Client: The target is a hemerythrin family protein from Undibacterium.

Target sequence: MSVHDSMIDEDHKTLIGMVNELHDAADLGQDYITLSNILHRLATYTQEHFQREEDLMKSIAYPRFKAHKEQHKKLLERVTDLQKELNRARELVAIETAELLRFWLTSHILLSDKHLAETLHGTLVMSKTEQLPTTD

Starting binder: QDEDEEIEEEFEELDEPLADMRAARSRLADALERWRRRGGSDERDARRVRRLRRALRQPIRDIADVLRELLVRMAQ

Computed backbone of the complex, before any changes:
Amino acid sequence: MSVHDSMIDEDHKTLIGMVNELHDAADLGQDYITLSNILHRLATYTQEHFQREEDLMKSIAYPRFKAHKEQHKKLLERVTDLQKELNRARELVAIETAELLRFWLTSHILLSDKHLAETLHGTLVMSKTEQLPTTD
Amino acid sequence: QDEDEEIEEEFEELDEPLADMRAARSRLADALERWRRRGGSDERDARRVRRLRRALRQPIRDIADVLRELLVRMAQ
Repeated sequence: MSVHDSMIDEDHKTLIGMVNELHDAADLGQDYITLSNILHRLATYTQEHFQREEDLMKSIAYPRFKAHKEQHKKLLERVTDLQKELNRARELVAIETAELLRFWLTSHILLSDKHLAETLHGTLVMSKTEQLPTTD
Repeated sequence: QDEDEEIEEEFEELDEPLADMRAARSRLADALERWRRRGGSDERDARRVRRLRRALRQPIRDIADVLRELLVRMAQ
């Protein structure tokens, strides 16, 4: 009895810690890769914890097993919904990073081409000016 | 009995922040597309994208708070 209670109690402490980690990372403005990784660990651990808890409930013929299992199912479904949304946000940030780099490269290449052309034009003008004969 | 009702209320509390997160993500996607179509150099577009990217964080905190309450109640 107490061994099973201790393991389940430790599971709950670990889960609360992961939820707090997610909250704090969001509050601190961590990137979506970090948030997604925390949520993945939380989701995995939650599923493992629910399996251990359900196994315990079956072993003692817990009268409210079906109701409790339904709550587990609902929680996992909501965590999955959150995972989907966070993964899509992560994809958008990755696209943004790639597009920003592409736009920066394109802009710098175009600006460099213009600057080179303007420098060459200035050089040609200076060369023509230098051709002016010295008079005596 | 009373705890079951409280747990169900907490599950319902997830609906709004999840919907908020979906809406914020959709707005971010639209803002990114506009920014890309306009060449990626417009500072107003960049500021809007940064603002919308940050807007996803509040729903995540709200969801975490509800998940914490659910885990506490379900442990009882």

Consultant: All the structures and effects here are predicted by computation, and none has been checked by experiment.

Client: Does Glu8Trp + Leu56Met + Leu71Trp weaken the binder's interaction with the target?

Consultant: Yes, the predicted interaction is much weaker, so the start remains the running best. Trp8 gives up a salt bridge to target Lys74, while Met56 adds contact with target Ala89. Trp71 reaches beyond target Leu15 to Thr46, His49 and Phe50. Binder Asp4 also loses its bridge to target Arg64, so lost charge pairing may outweigh the added contact.

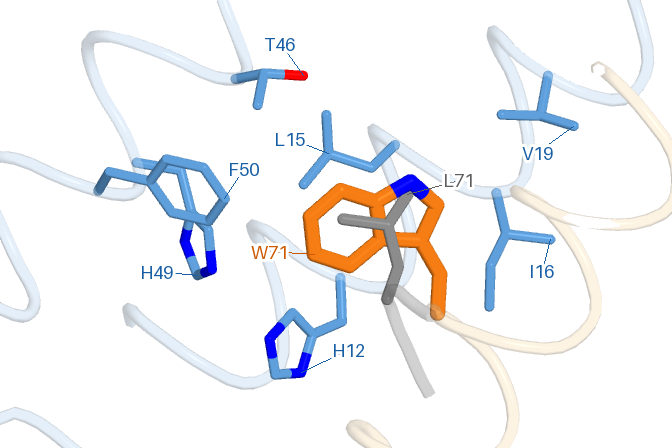
Leu71Trp near target Leu15, Thr46, His49 and Phe50, with the old side chain gray, the new one orange and target residues blue. In every panel, a dashed line is a polar contact in that particular model; the discussion ignores those that don't recur across predictions.

Client: Does Phe11Ile + Arg22Gln + Arg57Met impair binding?

Consultant: No, predicted binding improves, and this becomes the running best. Ile11, in the first helix, keeps the old contacts and adds target Arg78. Gln22 still rests against target Glu85. In the second helix, Met57 trades hydrogen bonds to the target backbone for contact with target Tyr32 and Leu35, which suit a nonpolar chain. No replacement can be credited alone.

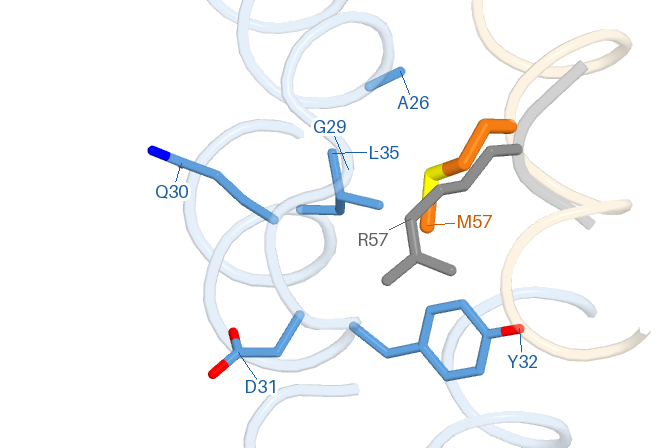
Arg57Met beside target Ala26, Gly29, Tyr32 and Leu35.

Client: Suppose I say Glu8Leu + Ile60Phe + Met74Tyr would impair recognition of the target. True?

Consultant: True, modelled recognition is badly impaired. Phe60 reaches further among target Leu35, Leu82 and Leu86, and Tyr74 is as peripheral as the methionine was. But Leu8 cannot pair with target Lys74, and binder Arg61 loses its salt bridge to target Asp27. Again, extra bulk may not repay lost charge pairs.

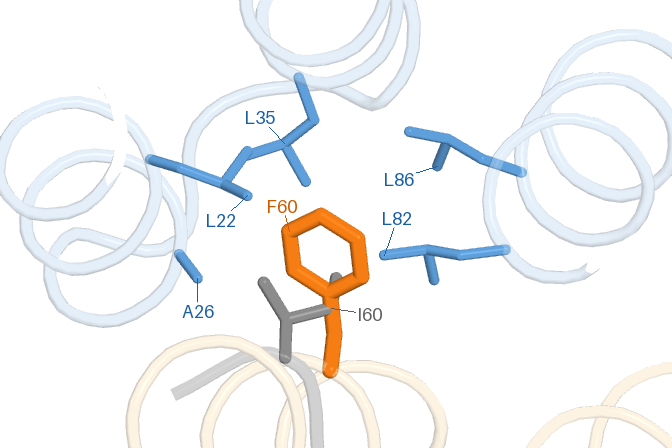
Ile60Phe among target Leu22, Ala26, Leu35, Leu82 and Leu86.

Client: Would you keep Gln1Ser + Glu12Lys + Met57Arg or drop it?

Consultant: Either way; predicted binding hardly shifts, so the running best stands. Binder positions 1 and 12 have little target contact before or after. Arg57 loses target Leu35 but regains a hydrogen bond to the backbone of target Gln30. That looks like an even trade, suggesting methionine was not essential to the earlier gain.

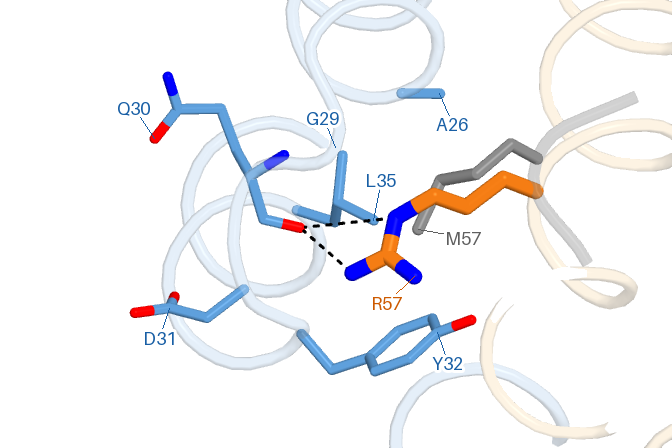
Met57Arg beside target Gly29, Gln30, Tyr32 and Leu35.

Client: Does Ile11Gln + Arg68Ala + Leu70Arg make the association less stable?

Consultant: Yes, it is predicted to be far less stable, and the binder has no reliable placement. Binder Arg68 and Leu70 only grazed the target, whereas Ile11 lay against target Leu75 and the long chains of Lys74 and Arg78. Polar glutamine may suit that spot poorly, though there are no new contacts to judge by.

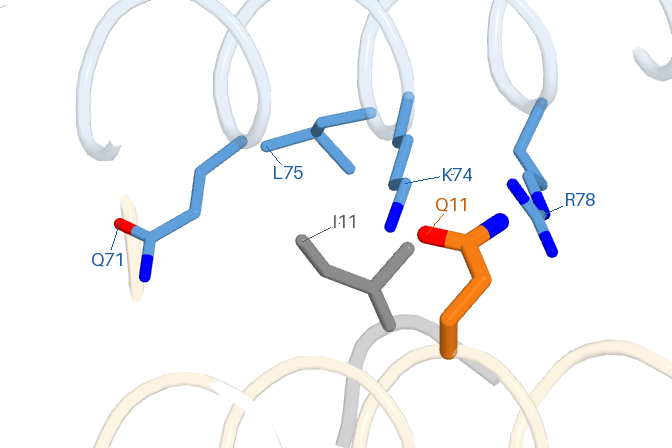
Ile11Gln laid onto the earlier pose, near target Gln71, Lys74, Leu75 and Arg78.

Client: Is binding enhanced by Ala29Ser + Ala64Val + Leu67Ala?

Consultant: No, computed binding is greatly diminished. Ser29 still meets target Leu92, and Val64 adds target Leu22 to its contact with His23. Ala67, however, scarcely reaches target Val19, which the leucine covered. A gap in the hydrophobic face is a plausible cause.

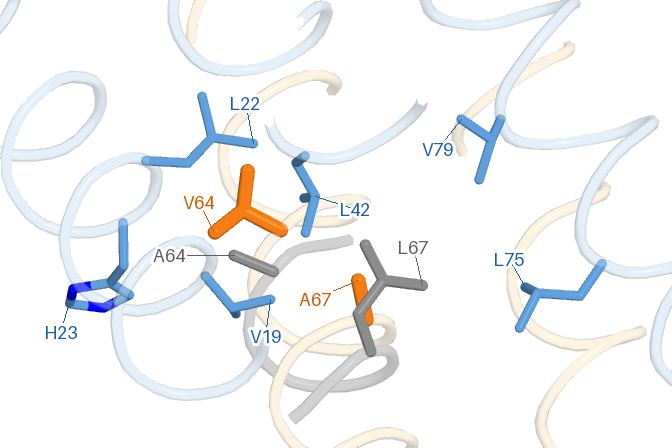
Ala64Val and Leu67Ala near target Val19, Leu22 and His23.

Client: Does Leu18Arg + Leu32Met + Gly39Met weaken the interaction?

Consultant: Yes, severely in the prediction, with no trustworthy binding arrangement. Binder Leu18 sat against target Arg78, Asp81 and Leu82, and binder Leu32 against target Leu92, Val93 and Glu96; the loop's Gly39 only brushed target Phe103. Arginine at 18 would put charge against a leucine and near another arginine, which may be costly.

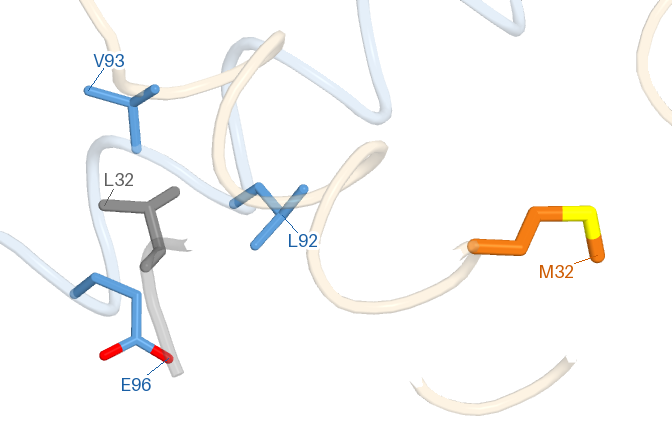
Leu32Met laid onto the earlier pose, near target Leu92, Val93 and Glu96.

Client: Does Leu14Val + Met57Pro + Ile63Val impair binding?

Consultant: Yes, predicted binding is heavily impaired. Val14 and Val63 retain their target partners, Arg78 and Leu82, with shorter side chains. Pro57 loses target Gly29 and Leu35, and nearby binder Arg61 lets go of target Ala26. Proline lacks the backbone hydrogen a helix needs, so it may distort the second helix.

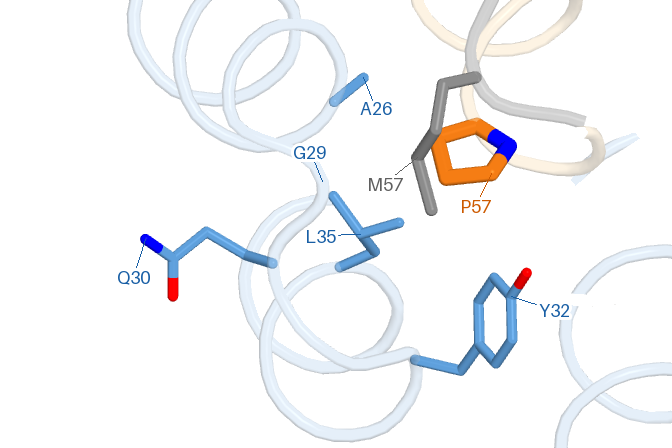
Met57Pro near target Ala26, Gly29, Tyr32 and Leu35.

Client: My claim is that Gly39Tyr + Met57Leu + Met74Leu would impair recognition. True?

Consultant: True, predicted recognition falls sharply. Tyr39 gains contact with target Phe103 and Leu74 with target Phe50, but Leu57 keeps only target Ala26. Position 57 may need the reach of methionine or arginine, and the loop may need glycine's flexibility. The contacts alone don't explain so large a fall.

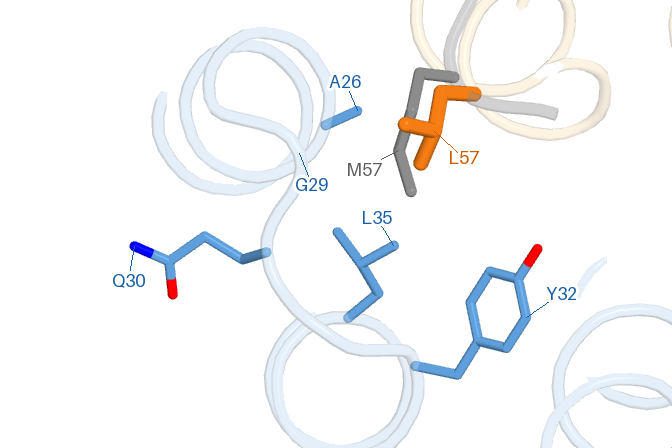
Met57Leu near target Ala26, Gly29, Tyr32 and Leu35.

Client: Would you keep or drop Leu18Ala + Trp35Pro + Leu56Ala?

Consultant: Drop it; modelled binding suffers greatly, and the binder sits differently. Ala18 loses its hold around target Leu82, Pro35 leaves target Leu100, and Ala56 meets target Ala89 instead of Tyr32. Stripping large hydrophobic side chains while putting proline into a helix probably undermines the original fit.

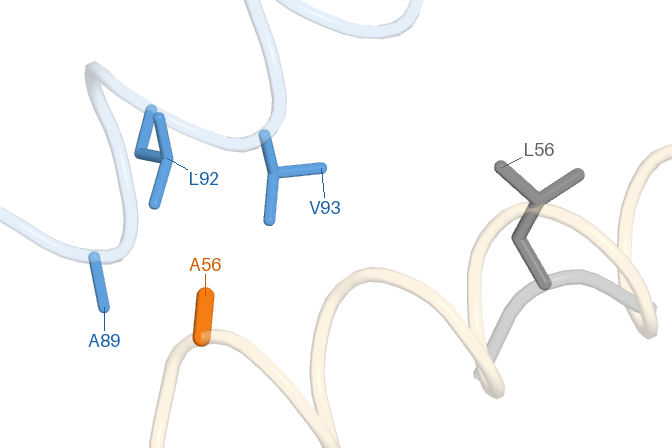
Leu56Ala, with the old binder laid onto the new pose, near target Ala89, Leu92 and Val93.

Client: Does Leu32Gln + Leu71Gly + Met74Arg make the association less stable?

Consultant: Yes, much less stable by prediction, and no dependable pose emerges. Gln32 makes the partner of target Leu92 and Val93 polar, Gly71 removes the side chain that met target Leu15 and Ile16, and Arg74 adds charge at the edge. Losing nonpolar contact on both helices is a likely explanation.

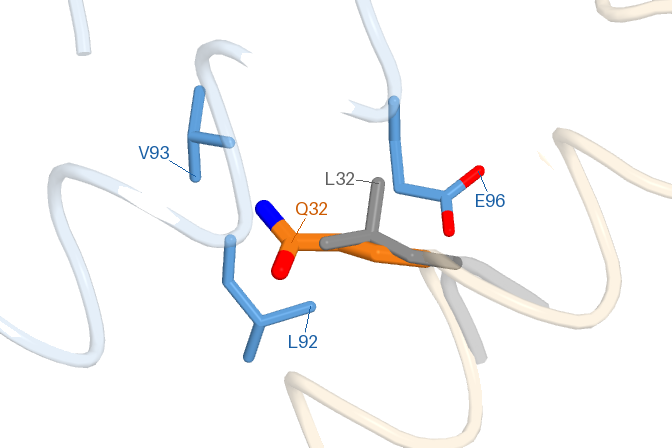
Leu32Gln laid onto the earlier pose, near target Leu92, Val93 and Glu96.

Client: Does Leu18Glu + Arg36Lys + Ala64Val enhance binding?

Consultant: No, expected binding is far poorer, and the binder's position is uncertain. Lys36 keeps the charge that paired with target Glu96, and Val64 is a modest enlargement beside target His23. I suspect Glu18, which would place an acid by target Asp81 and Leu82. Arginine, alanine and glutamate at 18 have now all accompanied large losses.

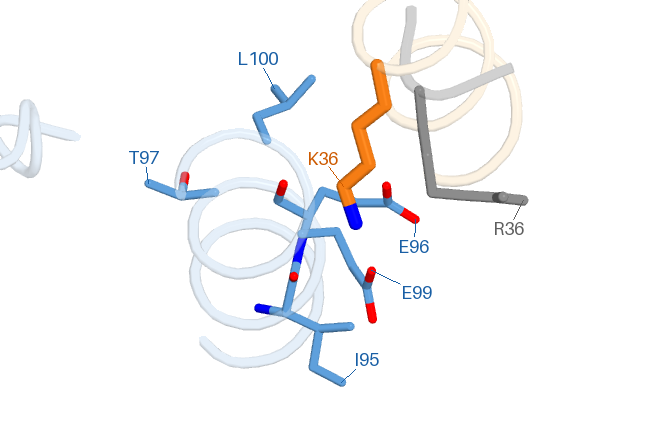
Arg36Lys laid onto the earlier pose, near target Glu96 and Glu99.

Client: Does Ala29Met + Leu67Met + Leu71Trp weaken the interaction?

Consultant: No, the predicted interaction is essentially unaffected, and the running best stays. Met29 keeps target Leu92, Met67 keeps target Val19 and adds Leu42, and Trp71 again extends to target Thr46, His49 and Phe50. Tryptophan can apparently fit here, so the first step's loss may have come from its companions.

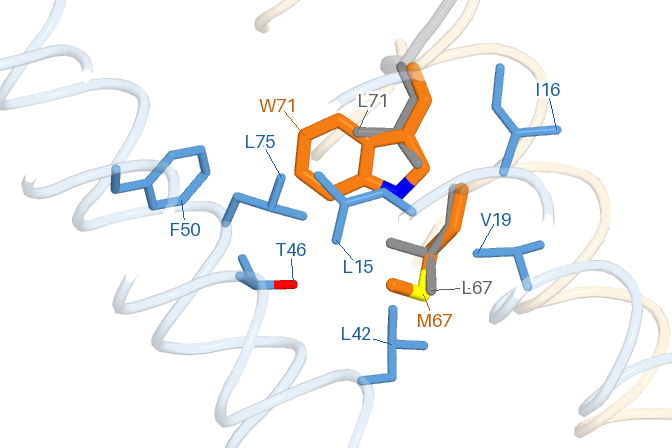
Leu71Trp and Leu67Met near target Leu15, Val19, Leu42, Thr46 and Phe50.

Client: Does Leu32Ser + Leu70Met + Met74Pro impair binding?

Consultant: Yes, predicted binding is impaired. Ser32 forms a hydrogen bond with target Glu96 but gives up target Leu92 and Val93. Met70 settles against target Leu75, while Pro74 has no lasting contact and neighbouring binder Ala75 leaves target His12. The new hydrogen bond seems insufficient to offset lost packing and a possibly disturbed helix end.

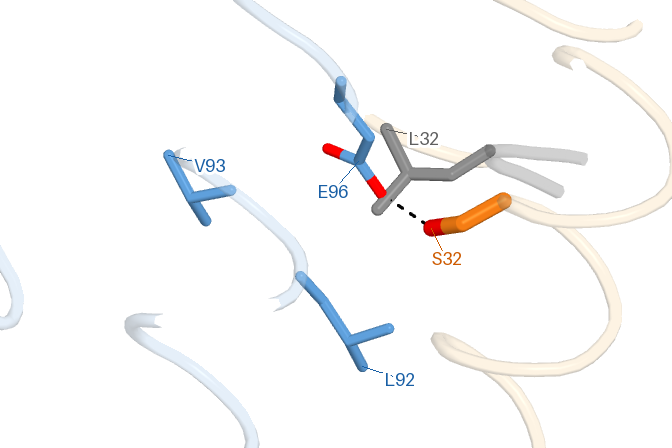
Leu32Ser near target Leu92, Val93 and Glu96.

Client: Suppose I say Arg25Tyr + Leu67Asp + Leu71Tyr would impair recognition. True?

Consultant: True, computed recognition is far worse, with no credible placement of the binder. Tyr25 removes a salt bridge to target Glu85, Asp67 puts charge where leucine covered target Val19, and Tyr71 brings a ring to the site by target Leu15. Burying aspartate is the likeliest problem, though this step cannot separate the causes.

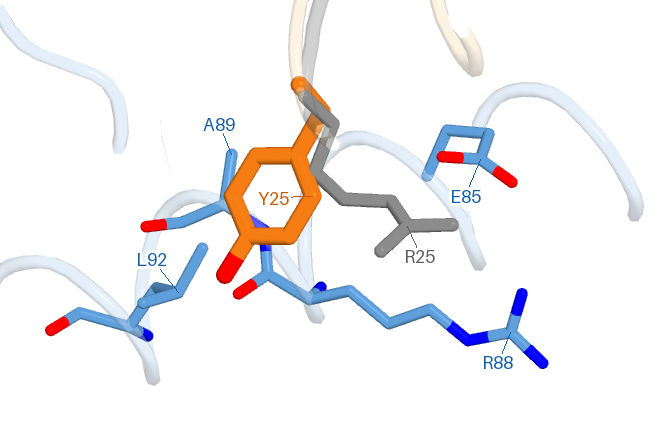
Arg25Tyr laid onto the earlier pose, near target Glu85, Arg88, Ala89 and Leu92.

Client: Would you keep Arg25Leu + Ala64Ile + Leu71Tyr or drop it?

Consultant: Keep it; predicted binding improves, making this the running best. Leu25 sacrifices the bridge to target Glu85, but removes a like charge beside target Arg88 and reaches target Leu92. Ile64 adds target Leu22, although binder Ile60 loses that contact. Tyr71 keeps target Leu15, trades Ile16 for Val19 and Leu42, and hydrogen bonds to target Thr46. Its ring and hydroxyl seem suited to this mostly nonpolar site, though the gain belongs to the set.

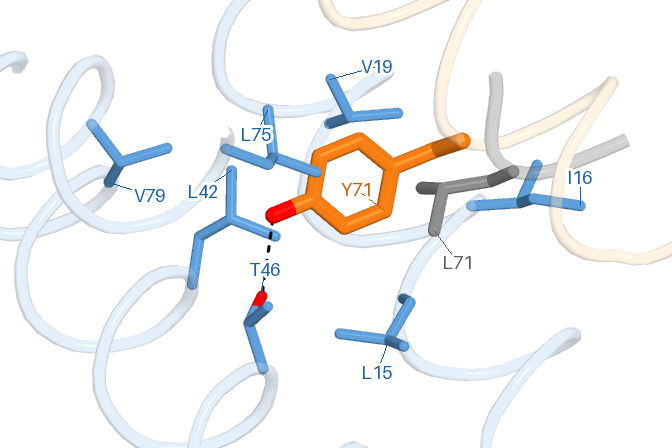
Leu71Tyr among target Leu15, Val19, Leu42 and Thr46.

Client: Which design is best overall?

Consultant: That one, which carries Phe11Ile + Arg22Gln + Arg25Leu + Arg57Met + Ala64Ile + Leu71Tyr. It is predicted to bind far better than the start, with a confidently modelled interface.

Final binder: QDEDEEIEEEIEELDEPLADMQAALSRLADALERWRRRGGSDERDARRVRRLRRALMQPIRDIIDVLRELYVRMAQ

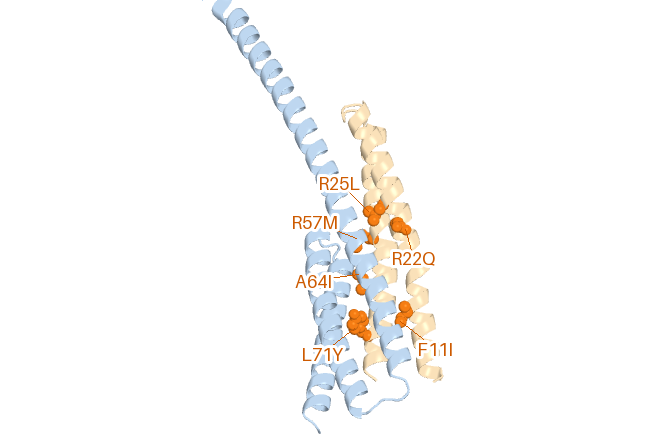
The final complex, with the target pale blue, the binder pale orange and side chains that differ from the start as orange spheres.

Client: So what does this target want from a binder?

Consultant: The predictions favor two intact helices with a largely nonpolar face, though replacements came in groups and each preference is an inference. On the first helix, they favor Ile11 against target Leu75, Leu18 against target Leu82, Leu25 and Leu32 against target Leu92, and Trp35 against target Leu100. Binder Asp4, Glu8 and Asp15 supply acids for target Arg64, Lys74 and Arg78.

On the second helix, they favor methionine or arginine at 57 near target Tyr32, isoleucine at 64 by target Leu22, leucine or methionine at 67, and tyrosine at 71 to reach target Thr46. They disfavor charged or tiny residues at 18 and 67, polar ones at 11 and 32, proline within the helices, and losing Glu8. Every variant replacing Leu32 or Met74 fared worse, and added bulk alone does not reliably improve predicted binding.